A phenylalanine in a loop of FliS, a flagellar protein from a Spirochaetaceae bacterium, marks the site considered here. Beside it runs a helical surface of nonpolar side chains and threonines, with charged residues toward either end. The binder is an 86-residue minibinder that meets this surface with two helices.

Target sequence: MAIRINYEDDIFLLQTMIKTTRAAVQLDVDGELFRDKIIEDLMFIHTTVQKLFRGLHENRKLLRRTEYLRSIMLAKSALIEVLEICLDSSSPLYAHLASYTARLRACRAEHHEDIDDIRTVLQHGDGDEPDDEDVVSQEEFLSLLQQDEDESAQD

Starting binder: MSKEERREQRRRRRRRLKLLIKPLAKFIELIELYIEKQKEKGMDEKMEKKVEKLKKFAKYLRNLVKEFREMIKENEEEEEEEEEEE

Structure prediction before any mutation:
Amino acid sequence: MAIRINYEDDIFLLQTMIKTTRAAVQLDVDGELFRDKIIEDLMFIHTTVQKLFRGLHENRKLLRRTEYLRSIMLAKSALIEVLEICLDSSSPLYAHLASYTARLRACRAEHHEDIDDIRTVLQHGDGDEPDDEDVVSQEEFLSLLQQDEDESAQD
Amino acid sequence: MSKEERREQRRRRRRRLKLLIKPLAKFIELIELYIEKQKEKGMDEKMEKKVEKLKKFAKYLRNLVKEFREMIKENEEEEEEEEEEE
């Protein structure tokens, strides 16, 4: 039984949270005031990304699954960049987050592993083809998207 | 797409937008608290420049929250119109 789920709003939420959290950790602010908020936001982003990633695994026949996996890979990469800022020992922020270092490193490692898995899936098409070796299906899907954009531009 | 699917999409979008508003509003609150704390200490030129950056960031966040609230309102109006057609 195939369930059509549109993940665009979830991806928008992720992208927005990551962008604003990145801006927050790059602010040269010092103090207890922001530590708990930054950690809370990072854990929210982490949990949200992982929930969405697991859902994509369960819905192997989801329309636009490849597109969503690319978006999740990009989101995980952006989150890793934020985590690198938080884990940089030369950053003023590092001292305030020191008690969370092991947790943040674990999150970073998990996302690195997931990105490698996604790249393997996208390179070989294994995650999007329930019927094995149907490369034409992926190309046909992308061609349909390209046709729709061309028709809209001509109008 | 069925009426039921459209209703679910609208609810899902509203939930996601509300999930965005809470953390942004909290961050605005913390920025304002930080600025007030620095004013009480007295600010040198370096801190004044930092506070100016924080004010710009808080303004950006307030505009996002306003935009998201408007999107929620529009989404609710569309659902009400669809229900009246039934």

Every structure and every effect on binding here is computed by a prediction model, and none is measured. Each candidate edits the incumbent, the best binder so far, and is compared with it. The starting binder is the first incumbent.

## Candidate 1

Arg13 to Lys, in the binder's first helix, scores far below the incumbent. Arginine rests against target Asp9, which lysine only grazes, and binder Arg16, Leu19 and Leu20 lose contacts too. Positive charge alone seems insufficient, so arginine's reach or flat guanidinium group may matter.

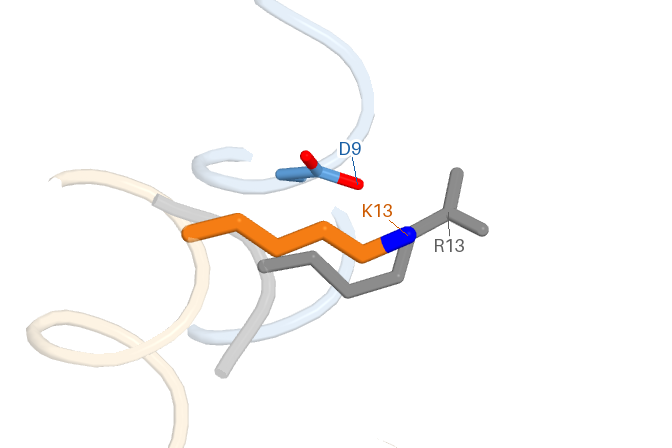
Arg13 to Lys near target Asp9, with the old side chain gray, the new one orange and target residues blue. Throughout, dashed lines are the polar contacts of just the one model drawn; the text follows the consensus of the predictions, so the two can differ.

## Candidate 2

Lys26 to Arg with Leu30 to Phe is predicted to diminish binding greatly. Both original first-helix residues lie against target Lys37, and the leucine also meets target Leu33 and Phe34. The model cannot place this candidate reliably. Extra bulk may crowd the patch, but the edits cannot be judged separately.

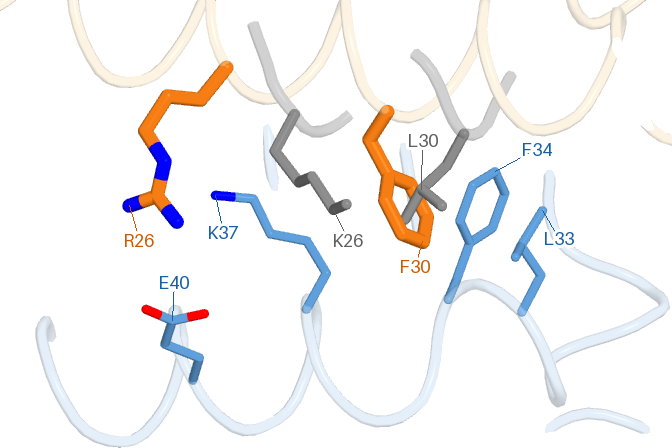
Lys26 to Arg and Leu30 to Phe, with target Leu33, Phe34, Lys37 and Glu40.

## Candidate 3

With Arg12 to Lys and Tyr34 to Ile, the binder scores far below the incumbent. Arg12 forms a salt bridge with target Asp10, while Tyr34, farther along the first helix, covers target Val29, Leu33 and Phe34. No dependable complex emerges, and either edit could be responsible.

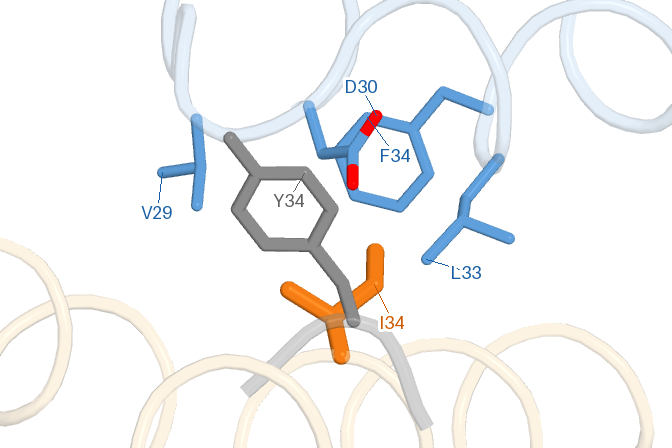
Tyr34 to Ile, with target Val29, Asp30, Leu33 and Phe34.

## Candidate 4

Phe57 to Trp, in the second helix, is predicted to diminish binding sharply. Phenylalanine sits against target Ala23 and Leu27, whereas the tryptophan version has no trustworthy placement. The larger ring system may not fit this space.

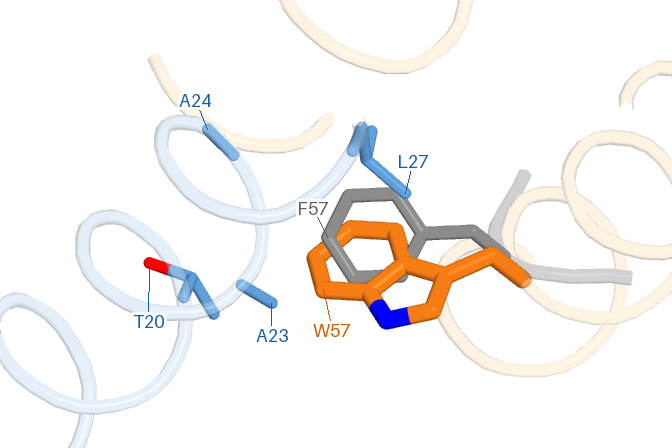
Phe57 to Trp, with target Thr20, Ala23, Ala24 and Leu27.

## Candidate 5

Tyr34 to Met together with Lys50 to Val scores far below the incumbent. Methionine keeps target Val29 and Phe34 but loses Leu33. In the second helix, valine gives up lysine's salt bridge and backbone hydrogen bond with target Asp28 and hardly reaches target Val29. Both edits loosen contact with this loop, so neither takes sole blame.

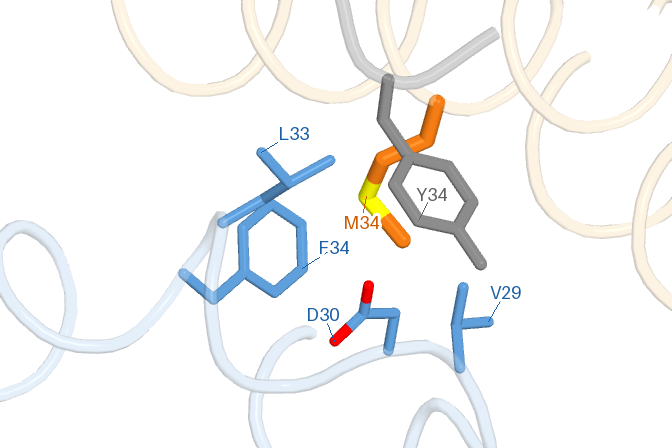
Tyr34 to Met, with target Val29, Asp30, Leu33 and Phe34.

## Candidate 6

Changing Arg13 to Gln is predicted to diminish binding greatly, and the binder's position becomes uncertain. Glutamine is shorter than arginine and uncharged, which plausibly makes it a poorer partner for target Asp9.

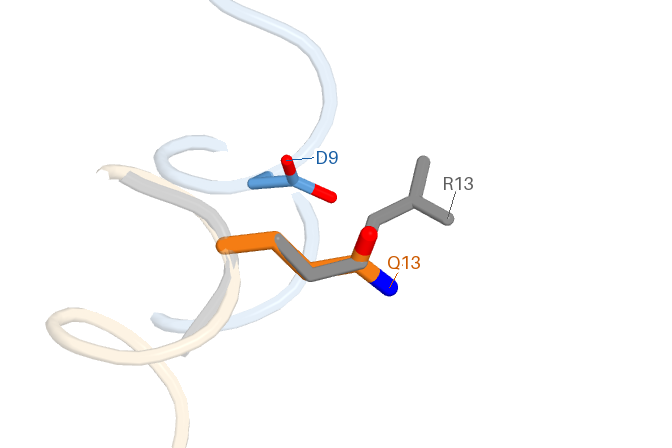
Arg13 to Gln near target Asp9.

## Candidate 7

Arg13 to Asn scores far below the incumbent, again without a reliable complex. Asparagine is shorter still. Taken with lysine and glutamine, it suggests that target Asp9 favors arginine's combination of length, shape and charge.

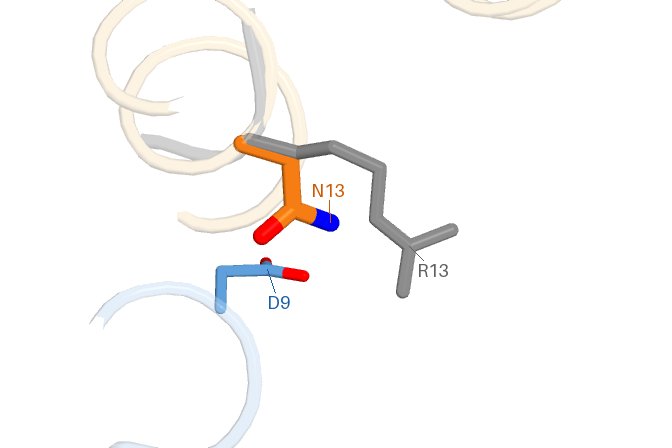
Arg13 to Asn near target Asp9.

## Candidate 8

Leu20 to Trp is predicted to diminish binding severely. This first-helix leucine nestles among target Phe12, Leu13, Thr16 and Met17. Tryptophan keeps Leu13 and Met17 but trades the others for target Leu14, Phe44 and Thr48 as the binder shifts. Its bulk appears to displace the helix, and the new contacts do not compensate.

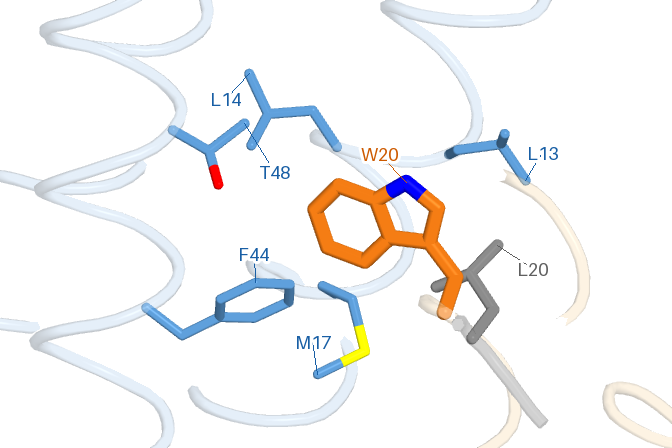
Leu20 to Trp, with target Leu13, Leu14, Met17, Phe44 and Thr48.

## Candidate 9

Lys26 to Met scores far below the incumbent. Methionine lies against target Lys37 just as lysine does, and binder Leu33 even gains contact with target Leu33. The edit removes a positive charge, but the contacts do not explain the drop.

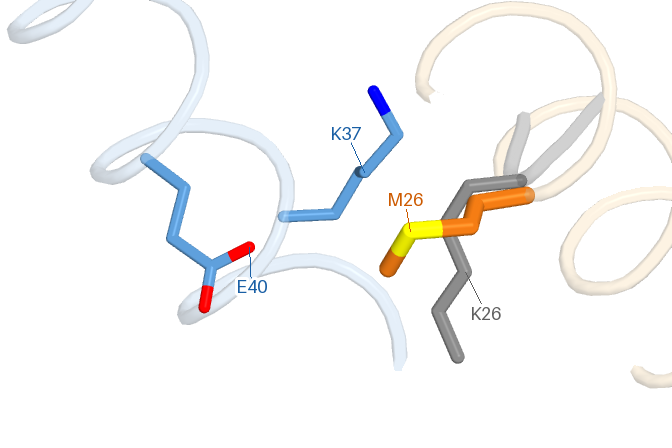
Lys26 to Met, with target Lys37 and Glu40.

## Candidate 10

On its own, Arg12 to Lys is predicted to diminish binding greatly, leaving no credible placement. Lysine may be a poor substitute in the salt bridge to target Asp10. This edit could account for candidate 3, so the effect of isoleucine at binder position 34 remains unknown.

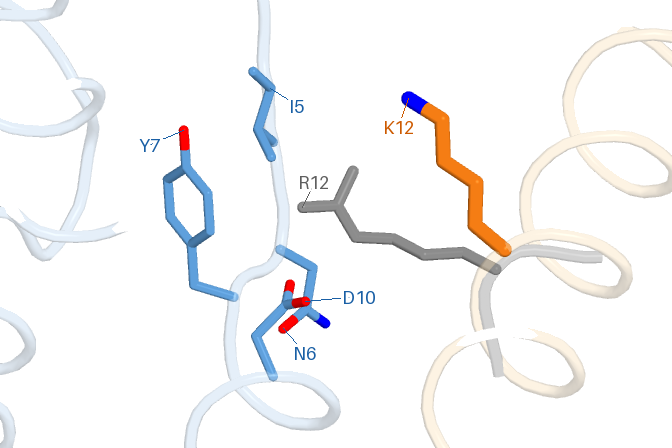
Arg12 to Lys, with target Ile5, Asn6, Tyr7 and Asp10.

## Candidate 11

Ile31 to Trp scores far below the incumbent. From the first helix, isoleucine presses on target Phe34. With tryptophan the model settles on no dependable arrangement, perhaps because there is too little room beside that ring.

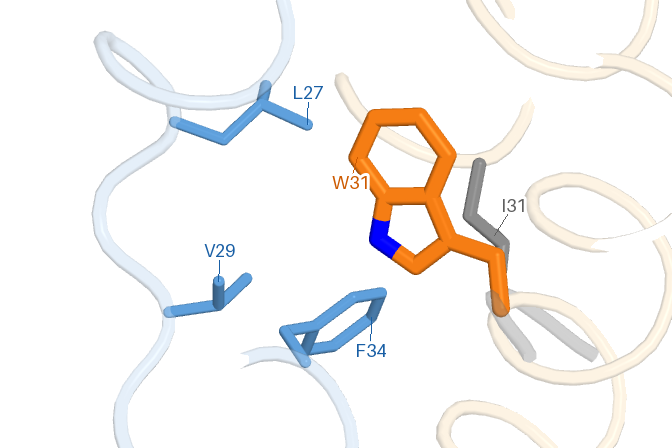
Ile31 to Trp, with target Leu27, Val29 and Phe34.

## Candidate 12

Phe27 to Tyr is predicted to boost binding, and this candidate becomes the incumbent. The first-helix ring keeps its contacts with target Ala24, Phe34 and Lys37, adds Thr20, and now hydrogen-bonds to target Asp41. The added hydroxyl probably helps by reaching a polar partner while the ring stays in place. That apparently outweighs losses elsewhere, including the hydrogen bond from binder Lys50 to the target's Asp28 backbone.

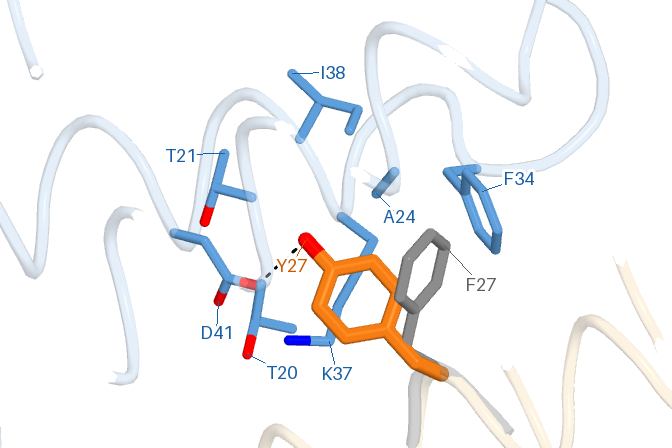
Phe27 to Tyr, with target Thr20, Ala24, Phe34, Lys37 and Asp41 among the residues drawn.

## Candidate 13

Leu17 to Val with Leu24 to Phe, both in the first helix, scores below the Tyr27 incumbent. Position 17 merely trades a glancing contact with target Phe12 for one with Leu13. Phenylalanine spreads from target Thr20 onto Thr16 and Met17, but binder Leu20 loses target Phe12 and binder Phe68 loses target Thr16. The ring may unsettle its neighbors, though neither edit is isolated.

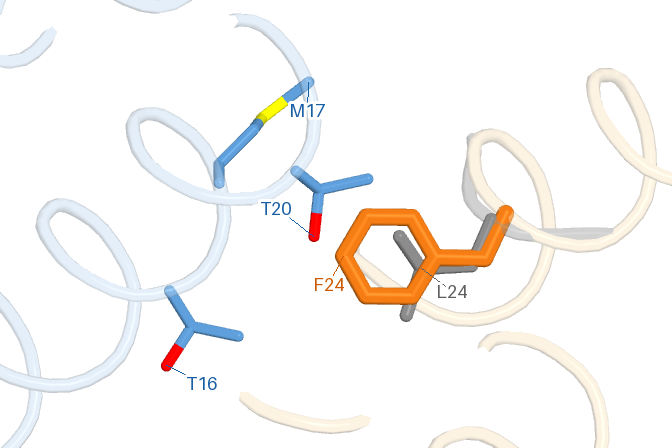
Leu24 to Phe, with target Thr16, Met17 and Thr20.

## Candidate 14

Pairing Arg13 to Met with Leu64 to Phe is predicted to diminish binding greatly. Methionine still touches target Asp9, and the second-helix phenylalanine turns a faint contact with target Thr16 into packing on Thr16 and Thr20. However, binder Arg12 loses its salt bridge to target Asp10. The result fits the earlier preference for Arg13, although Phe64 may contribute.

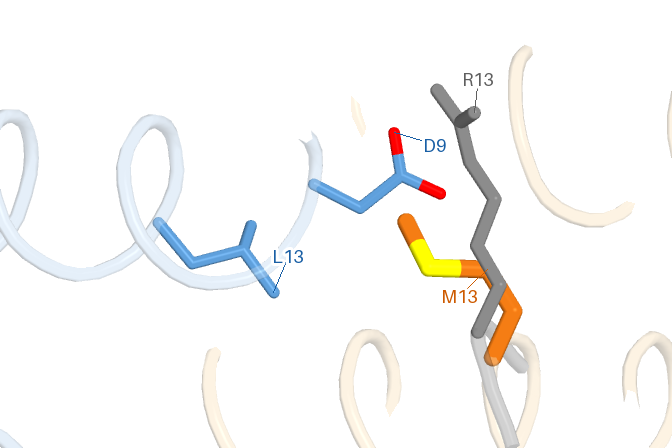
Arg13 to Met, with target Asp9 and Leu13.

## Candidate 15

The combination of Leu20 to Ser and Phe57 to Ile scores far below the incumbent and cannot be placed with confidence. Serine offers little to the largely nonpolar patch around target Phe12 and Leu13. Isoleucine removes the ring lying on target Ala23, Ala24 and Leu27. Either loss could matter.

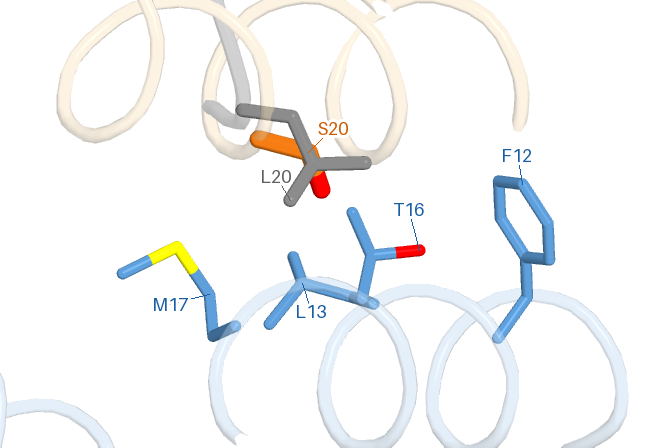
Leu20 to Ser, with target Phe12, Leu13, Thr16 and Met17.

## Candidate 16

Phe57 to Ile alone is predicted to diminish binding sharply, again with no reliable placement, so candidate 15 says little about serine. Since both tryptophan and isoleucine fare poorly, the surface around target Ala23 and Leu27 seems to suit phenylalanine's particular size and flat shape.

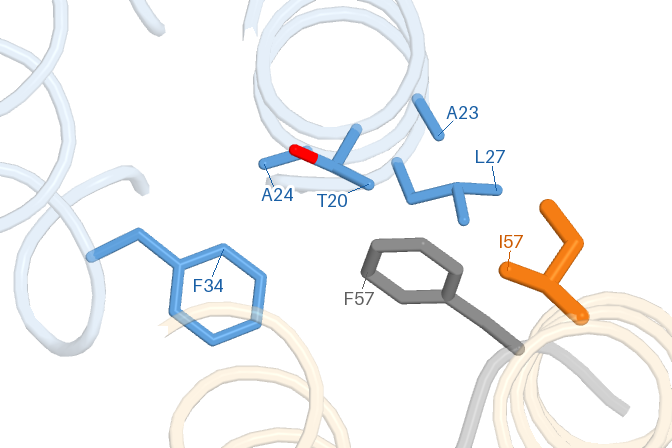
Phe57 to Ile, with target Thr20, Ala23, Ala24, Leu27 and Phe34.

## Candidate 17

Pro23 to Gly with Leu24 to His scores above the incumbent, and both first-helix edits are kept. Proline touches target Met17 and makes a backbone hydrogen bond to target Lys37, whereas glycine only brushes Lys37. Histidine retains leucine's contact with target Thr20 and adds a hydrogen bond to it. The binder shifts, with its Tyr34 now hydrogen-bonding to target Asp30 and its Met71 reaching target Phe12. Removing the rigid proline may let the helix resettle, but the credit belongs to the pair.

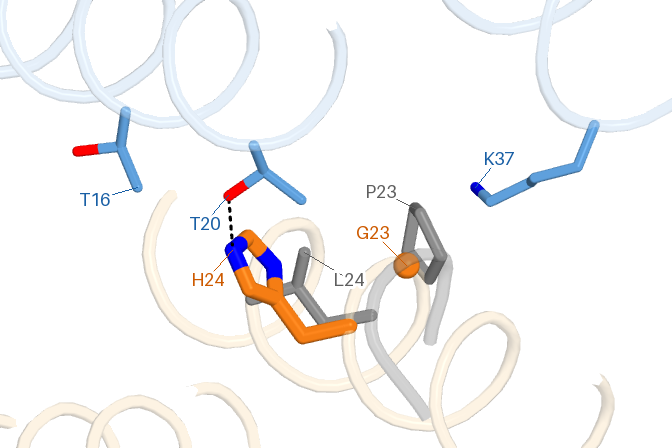
Pro23 to Gly and Leu24 to His, with target Thr16, Thr20 and Lys37.

## What the predictions favor

The best design overall carries Pro23 to Gly, Leu24 to His and Phe27 to Tyr. It scores far above the starting binder, and its interface is predicted with confidence.

Final binder: MSKEERREQRRRRRRRLKLLIKGHAKYIELIELYIEKQKEKGMDEKMEKKVEKLKKFAKYLRNLVKEFREMIKENEEEEEEEEEEE

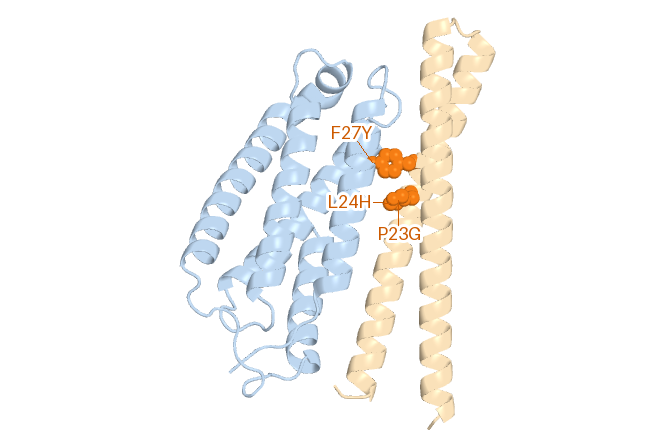
The whole final complex, with the target pale blue, the binder pale orange and side chains that differ from the start as orange spheres.

The predictions favor closely fitted nonpolar side chains along the middle of the site. Binder Leu20 covers target Phe12, Leu13 and Thr16, with binder Phe68 and Met71 also meeting Phe12. Binder Leu30, Ile31 and Phe57 gather around target Phe34, and Phe57 also spans target Ala23, Ala24 and Leu27.

The favored polar additions keep their packing while gaining a hydrogen bond: binder Tyr27 to target Asp41, and binder His24, tested only alongside Gly23, to target Thr20. At the acidic end, binder Arg13 and Arg16 form salt bridges with target Asp9 and Asp10 respectively. Binder Lys26 is worth keeping, as is Arg12, although its own salt bridge is absent from the final model.

The predictions argue against tryptophan at binder positions 20, 31 and 57, isoleucine at 57, methionine at 26, and replacing arginine at 12 or 13, even with lysine.